Side-chain requirements for a minibinder against restriction endonuclease subunit S

The target is restriction endonuclease subunit S from Pseudomonadota, or possibly one domain of it. Its binding site is largely helical, with nonpolar side chains bordered by charged residues and loops.

Target sequence: MKFGDVVRLSKARCADPLAEGYERFVGLEHLEPGDLRIRSWGNVADGVTFTSVFKPGQVLFGKRRAYQRKVAVADFTGVCSGDIYVLESQDASALLPGLLPFICQTDAFFEHAVGTSAGSLSPRTNWKSLADFEFALPPMEVNAMFCGVFRVNLLTSPTLSAAF

Starting minibinder, 91 residues: SDLVLRALRTFKKDLKKMIDQIEAGVPMSEAFMLERIEAVEEEVGEFEKVLAKGASEETRKEFEEVQKVAKEFLEKQRKAVAEYRRRARNQ

The binder's first two helices lie against a target surface that includes Phe102, Met145, Phe146, Val149 and Val152. All structures and outcomes here are computed, and none has been confirmed by experiment. Each design substitutes binder residues in the best design so far and is compared with it.

1. The predicted result of Ala7Tyr with Glu35Tyr is that binding deteriorates sharply. Beforehand, Ala7 in the first helix rests against target Phe146, while Glu35 in the second forms a salt bridge with target Arg151. The variant cannot be placed reliably on the target, so crowding at position 7 and loss of the charge pair are only possible explanations.

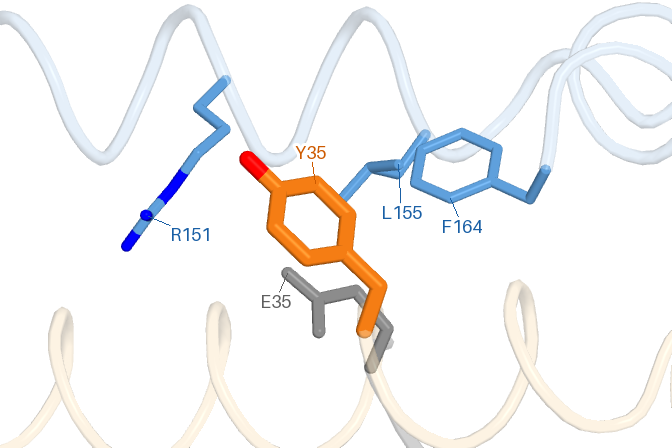
Glu35Tyr, with the old side chain in gray, the new one in orange, and target Arg151, Leu155 and Phe164 in blue. Dashes in these pictures mark polar contacts in a single prediction; only those that persist from model to model count as bonds in the text.

2. The expected effect of Phe32Leu with Glu43Leu is that binding gets neither stronger nor weaker. In the second helix, position 32 exchanges target Leu155, Leu160, Ser161 and Phe164 for Pro158. Leu43 loses a hydrogen bond to the backbone of target Val149 but keeps glutamate's packing and adds Val152, which may compensate. The starting design is retained.

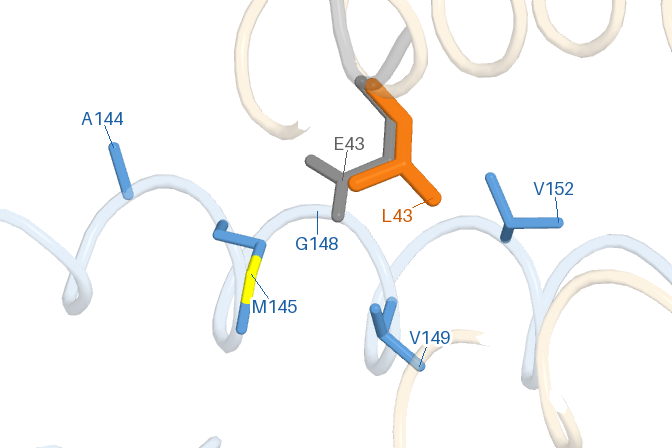
Glu43Leu beside target Met145, Gly148, Val149 and Val152.

3. Introduced into this binder, Lys13His is a large improvement for predicted binding. In the first helix, lysine's hydrogen bond to the backbone of target Gly34 gives way to histidine packing against target Asp35. Binder Asp2, Ala7 and Thr10 gain contacts with target Thr106, Met145 and Leu36, respectively, suggesting that the whole helix seats better. His13 is carried forward.

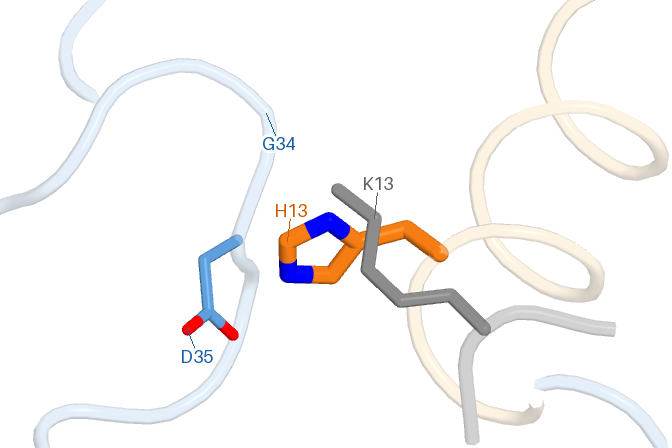
Lys13His beside target Gly34 and Asp35.

4. With Thr10Ile, modelled affinity stays about where it was. Thr10, in the first helix, lies against target Leu36, Phe102 and Val149 and hydrogen-bonds to Gln105. Isoleucine preserves the packing and reaches target Gly34, perhaps offsetting the lost hydrogen bond. It is not adopted.

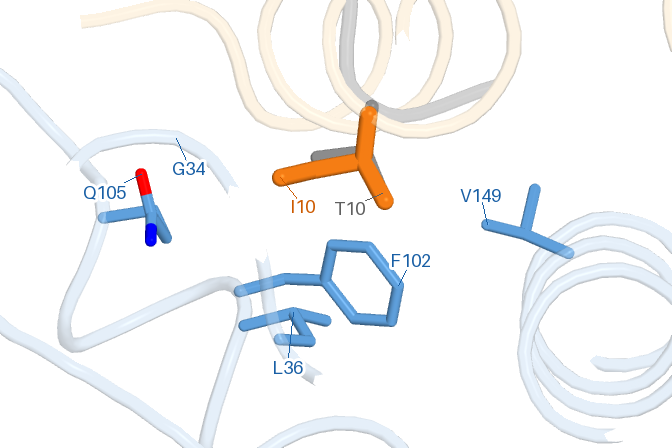
Thr10Ile among target Gly34, Leu36, Phe102, Gln105 and Val149.

5. For Lys53Glu, the prediction is that binding holds steady. Lys53, in the second helix, only grazes target Glu141, and glutamate finds no lasting partner. So marginal a contact may explain why charge reversal is tolerated. Lys53 stays.

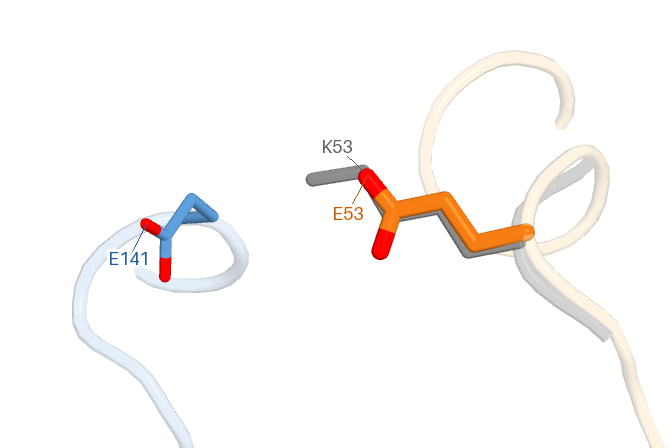
Lys53Glu near target Glu141.

6. The computed effect of Asp2Glu with Leu3Asp is much weaker binding. At the start of the first helix, Leu3 nestles among target Phe102, Ile103, Thr106, Pro138 and Phe146, whereas aspartate retains only Phe146. Glu2 also loses the contacts Asp2 makes with target Thr106 and the Asp107 backbone. A charge in a largely nonpolar pocket is plausibly costly, although either substitution could contribute.

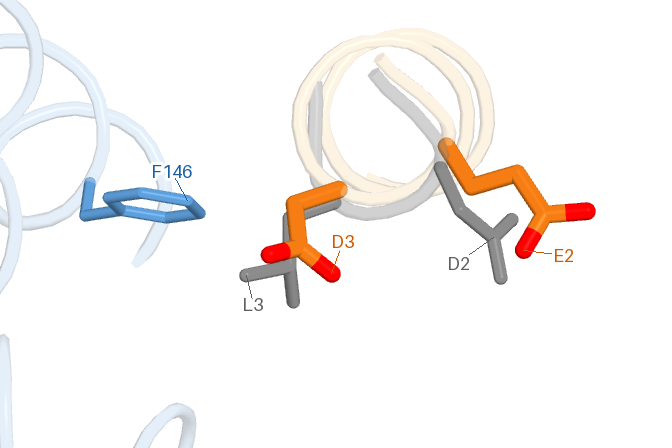
Leu3Asp and Asp2Glu with target Phe146, the old binder superimposed on the new pose.

7. In this binder, Glu43Lys is a large setback for predicted binding. Lysine still lies along target Met145, Gly148 and Val149, but the hydrogen bond moves from the backbone of Val149 to that of Met145. Binder Ala7 and Val40 lose contact with target Met145 and Val152, respectively. Since leucine is tolerated here in design 2, the difficulty may be the added positive charge more than the missing acid.

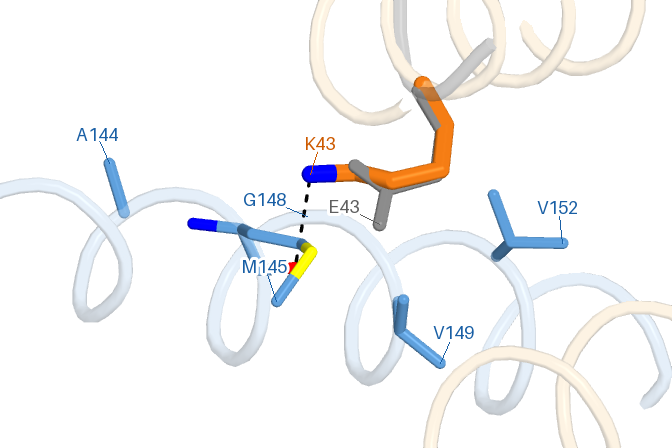
Glu43Lys against target Met145, Gly148, Val149 and Val152.

8. Given Arg6Phe and Met28Phe, affinity is expected to decrease. Phe6, in the first helix, removes a positive charge near target Arg69 and extends its contact from Gln105 to Thr106 and Asp107. Loop residue Phe28 settles against target Ser161. However, binder Asp2 loses its packing on target Thr106 and binder Thr10 its hydrogen bond to target Gln105, possibly because a bulky ring disturbs its neighbours. Neither substitution is tested alone.

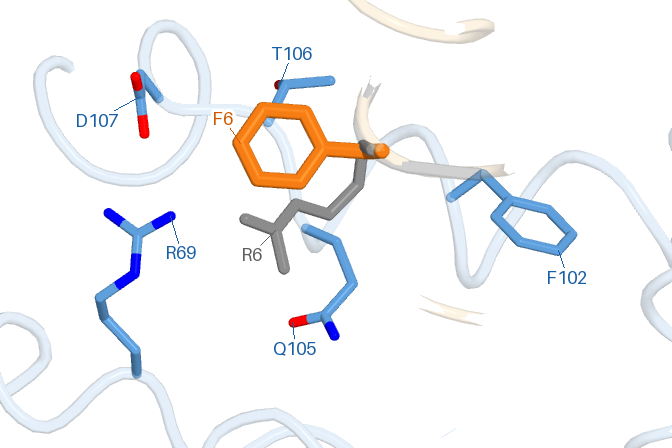
Arg6Phe near target Arg69, Gln105, Thr106 and Asp107.

9. The modelled outcome for Met18Phe with Val40Tyr is that binding deteriorates greatly. Met18 in the first helix and Val40 in the second both press against target Val152, with Met18 also meeting target Thr156. Their aromatic replacements merely brush Val152, suggesting that at least one ring fits this space poorly.

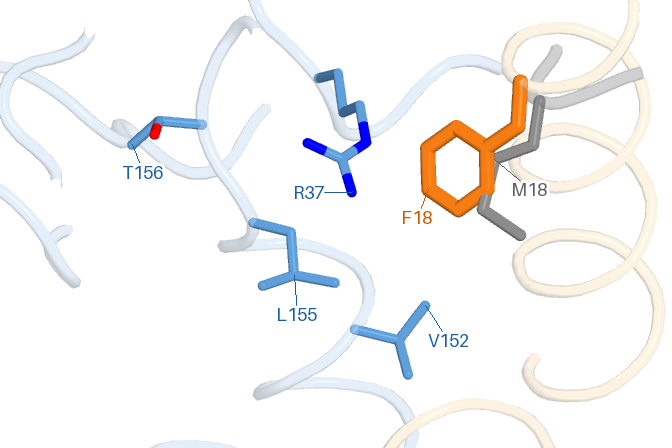
Met18Phe with target Arg37, Val152, Leu155 and Thr156.

10. The predicted effect of His13Ile is that binding gets weaker. Isoleucine gives up histidine's packing against target Asp35 and scarcely reaches Gly34, although binder Lys17 gains a salt bridge to that aspartate. This target loop seems to suit a flat, polar ring better than a branched hydrocarbon or the original long lysine.

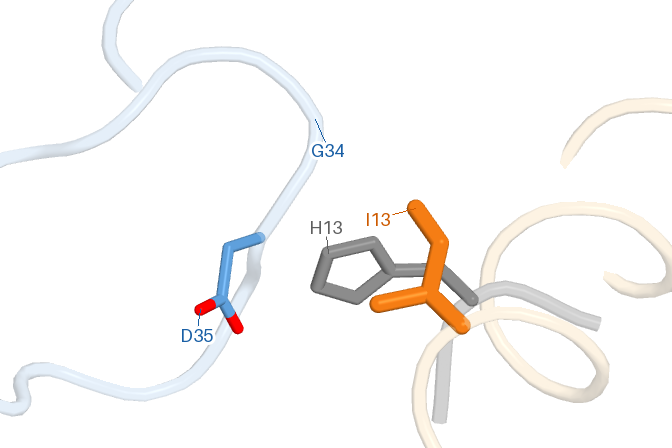
His13Ile beside target Gly34 and Asp35.

11. Introduced together, Arg6Ala and Lys17Ile are a large improvement for computed binding. The old first-helix residues place positive charges near target Arg69 and Arg39, respectively. Ala6 fits against target Gln105 and Thr106, Ile17 preserves the packing on target Arg39, and binder Arg9 gains a salt bridge to target Asp107, though it now approaches Arg69 itself. Reduced repulsion is a plausible cause, but the credit cannot be divided, and design 8 shows that removing Arg6 does not guarantee a gain. Both substitutions are carried forward with His13.

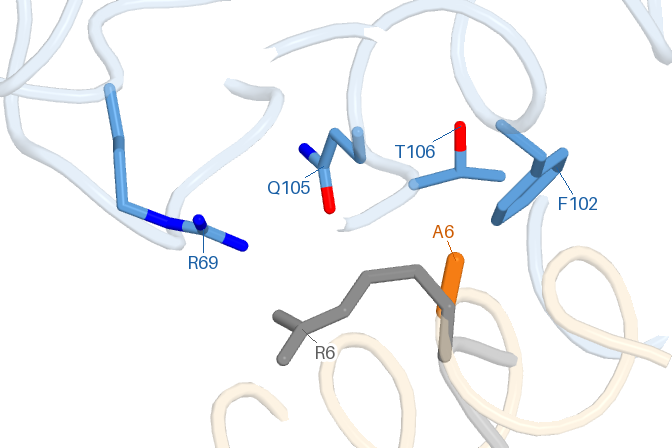
Arg6Ala near target Arg69, Phe102, Gln105 and Thr106.

12. With Leu3Ile and Phe32Leu, affinity is predicted to remain much the same. Ile3 meets the same target residues as leucine, including Phe102 and Phe146, while Leu32 keeps target Leu155 and Pro158 and adds Leu160. These nonpolar exchanges appear to conserve the fit, and neither is adopted.

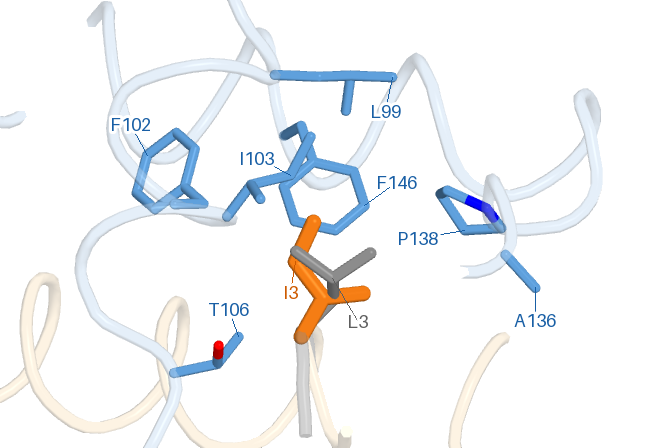
Leu3Ile among target Phe102, Ile103, Thr106, Pro138 and Phe146.

13. For Ser29Trp with Phe32Gln, modelled binding holds steady. Loop residue Ser29 only skims target Ala162 and Ala163, and tryptophan makes no persistent contact. Gln32 stays against target Pro158 and hydrogen-bonds to the backbone of Leu155 and Ser157, so polar contacts may stand in for aromatic packing. The pair is not kept.

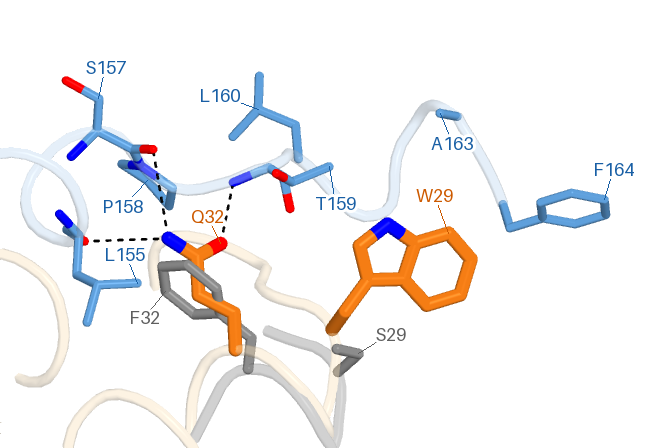
Phe32Gln and Ser29Trp with target Leu155, Ser157, Pro158 and Ala163.

14. Phe11Met is expected to make binding neither stronger nor weaker. In the first helix, methionine keeps phenylalanine's contact with target Val152 but loses Val149, and binder Thr10 loses its hydrogen bond to target Gln105. The remaining nonpolar contact apparently suffices, though Phe11 is retained.

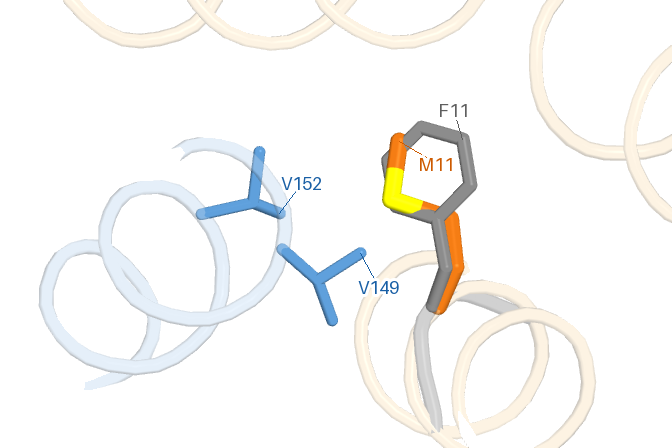
Phe11Met beside target Val149 and Val152.

15. Introduced into this binder, Pro27Thr is a neutral change for predicted binding. The loop proline has only glancing contact with target Pro158 and Ala163, and threonine has no regular partner. Nearby gains, such as binder Ala31 meeting target Phe164, bring no evident benefit, and Pro27 stays.

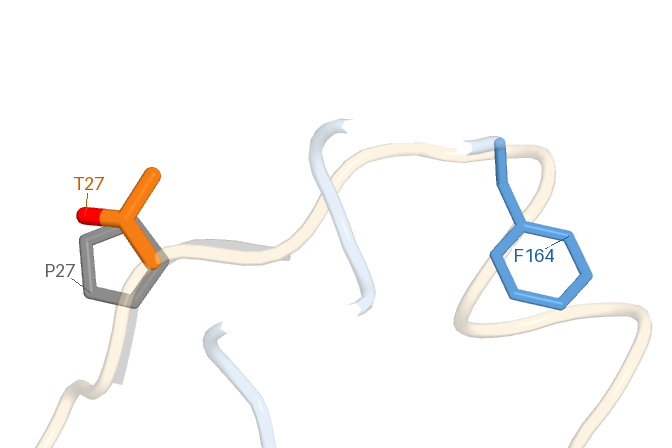
Pro27Thr with target Phe164.

16. Following Val4Thr and Thr10Leu, computed affinity stays roughly level. Position 4, in the first helix, makes only faint contact with target Met145 in either form. Leu10 loses target Val149 and the hydrogen bond to Gln105, but lies against Gly34, Leu36, Phe102 and Gln105. As with isoleucine, packing may make up for the missing hydroxyl. Neither substitution is kept.

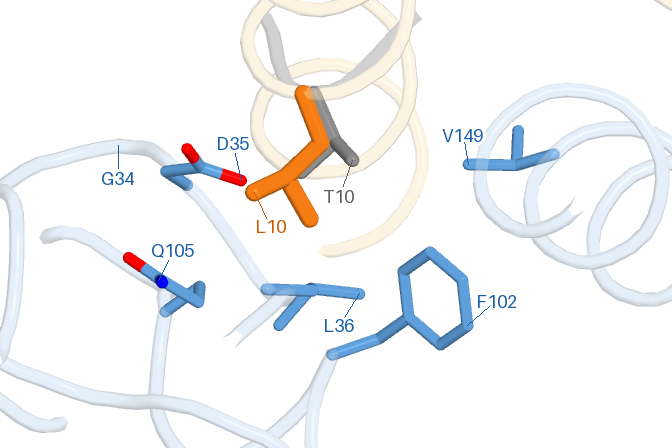
Thr10Leu among target Gly34, Leu36, Phe102, Gln105 and Val149.

17. The prediction for Thr10Glu is that binding deteriorates. Glutamate retains threonine's packing and trades the hydrogen bond with target Gln105 for bonds to Asn153 and the Leu36 backbone. It also brings negative charge close to target Asp35. Because uncharged replacements are tolerated, repulsion or partial burial of the charge probably outweighs the new bonds.

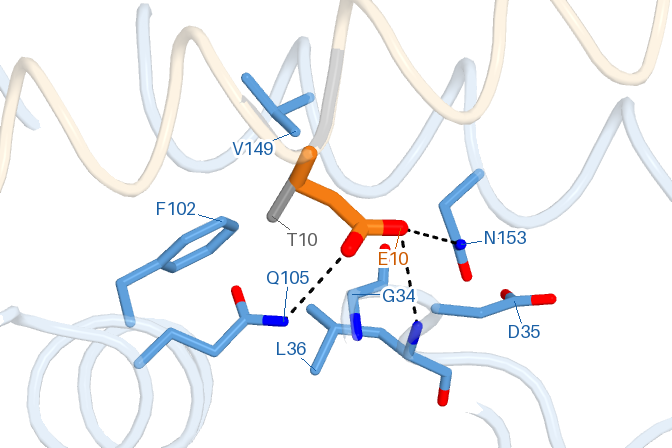
Thr10Glu among target Asp35, Leu36, Phe102, Gln105 and Asn153.

18. The expected effect of Leu3Asp with Pro27Phe is weaker binding. Asp3 keeps target Pro138 and Phe146 but loses Phe102, Ile103 and Thr106, while Phe27, like proline, hardly reaches the target. Leu3Asp is shared with design 6 and is the likelier cause, although it is never tested alone.

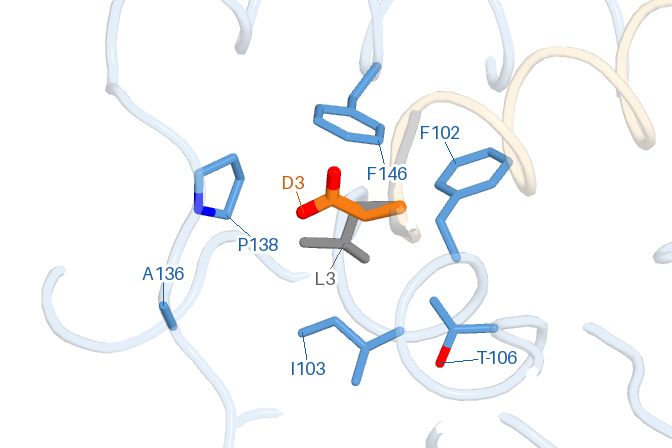
Leu3Asp among target Phe102, Ile103, Thr106, Pro138 and Phe146.

The best design overall is design 11, which carries Arg6Ala, Lys13His and Lys17Ile. Its interface is modelled with confidence, and its predicted binding is far better than that of the starting design.

Final sequence: SDLVLAALRTFKHDLKIMIDQIEAGVPMSEAFMLERIEAVEEEVGEFEKVLAKGASEETRKEFEEVQKVAKEFLEKQRKAVAEYRRRARNQ

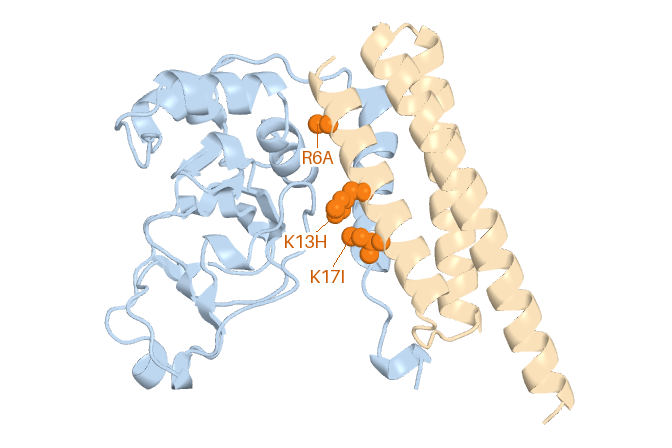
The final complex, with the target in pale blue, the binder in pale orange, and the Arg6Ala, Lys13His and Lys17Ile side chains as orange spheres.

The predictions favor a binder whose first two helices cover the target's nonpolar surface. Binder position 3 suits leucine or isoleucine against target Phe102 and Phe146, position 10 an uncharged threonine, isoleucine or leucine, and position 11 phenylalanine or methionine against target Val152. Binder Ala7, Met18 and Val40 extend this packing, while binder Glu35, Glu38 and Glu42 pair with target Arg151. At the charged border, the favored choices are histidine at 13 and, as a pair, alanine at 6 and isoleucine at 17. Binder positions 27, 29, 32 and 53 appear more permissive.

The predictions disfavor acidic residues at binder positions 3 and 10, lysine at 43, and probably positive charges facing target arginines from positions 6 and 17. They also argue against the paired aromatic substitutions at 7 and 35, 6 and 28, and 18 and 40, suggesting that this target rewards a close fit and compatible charge more than added bulk.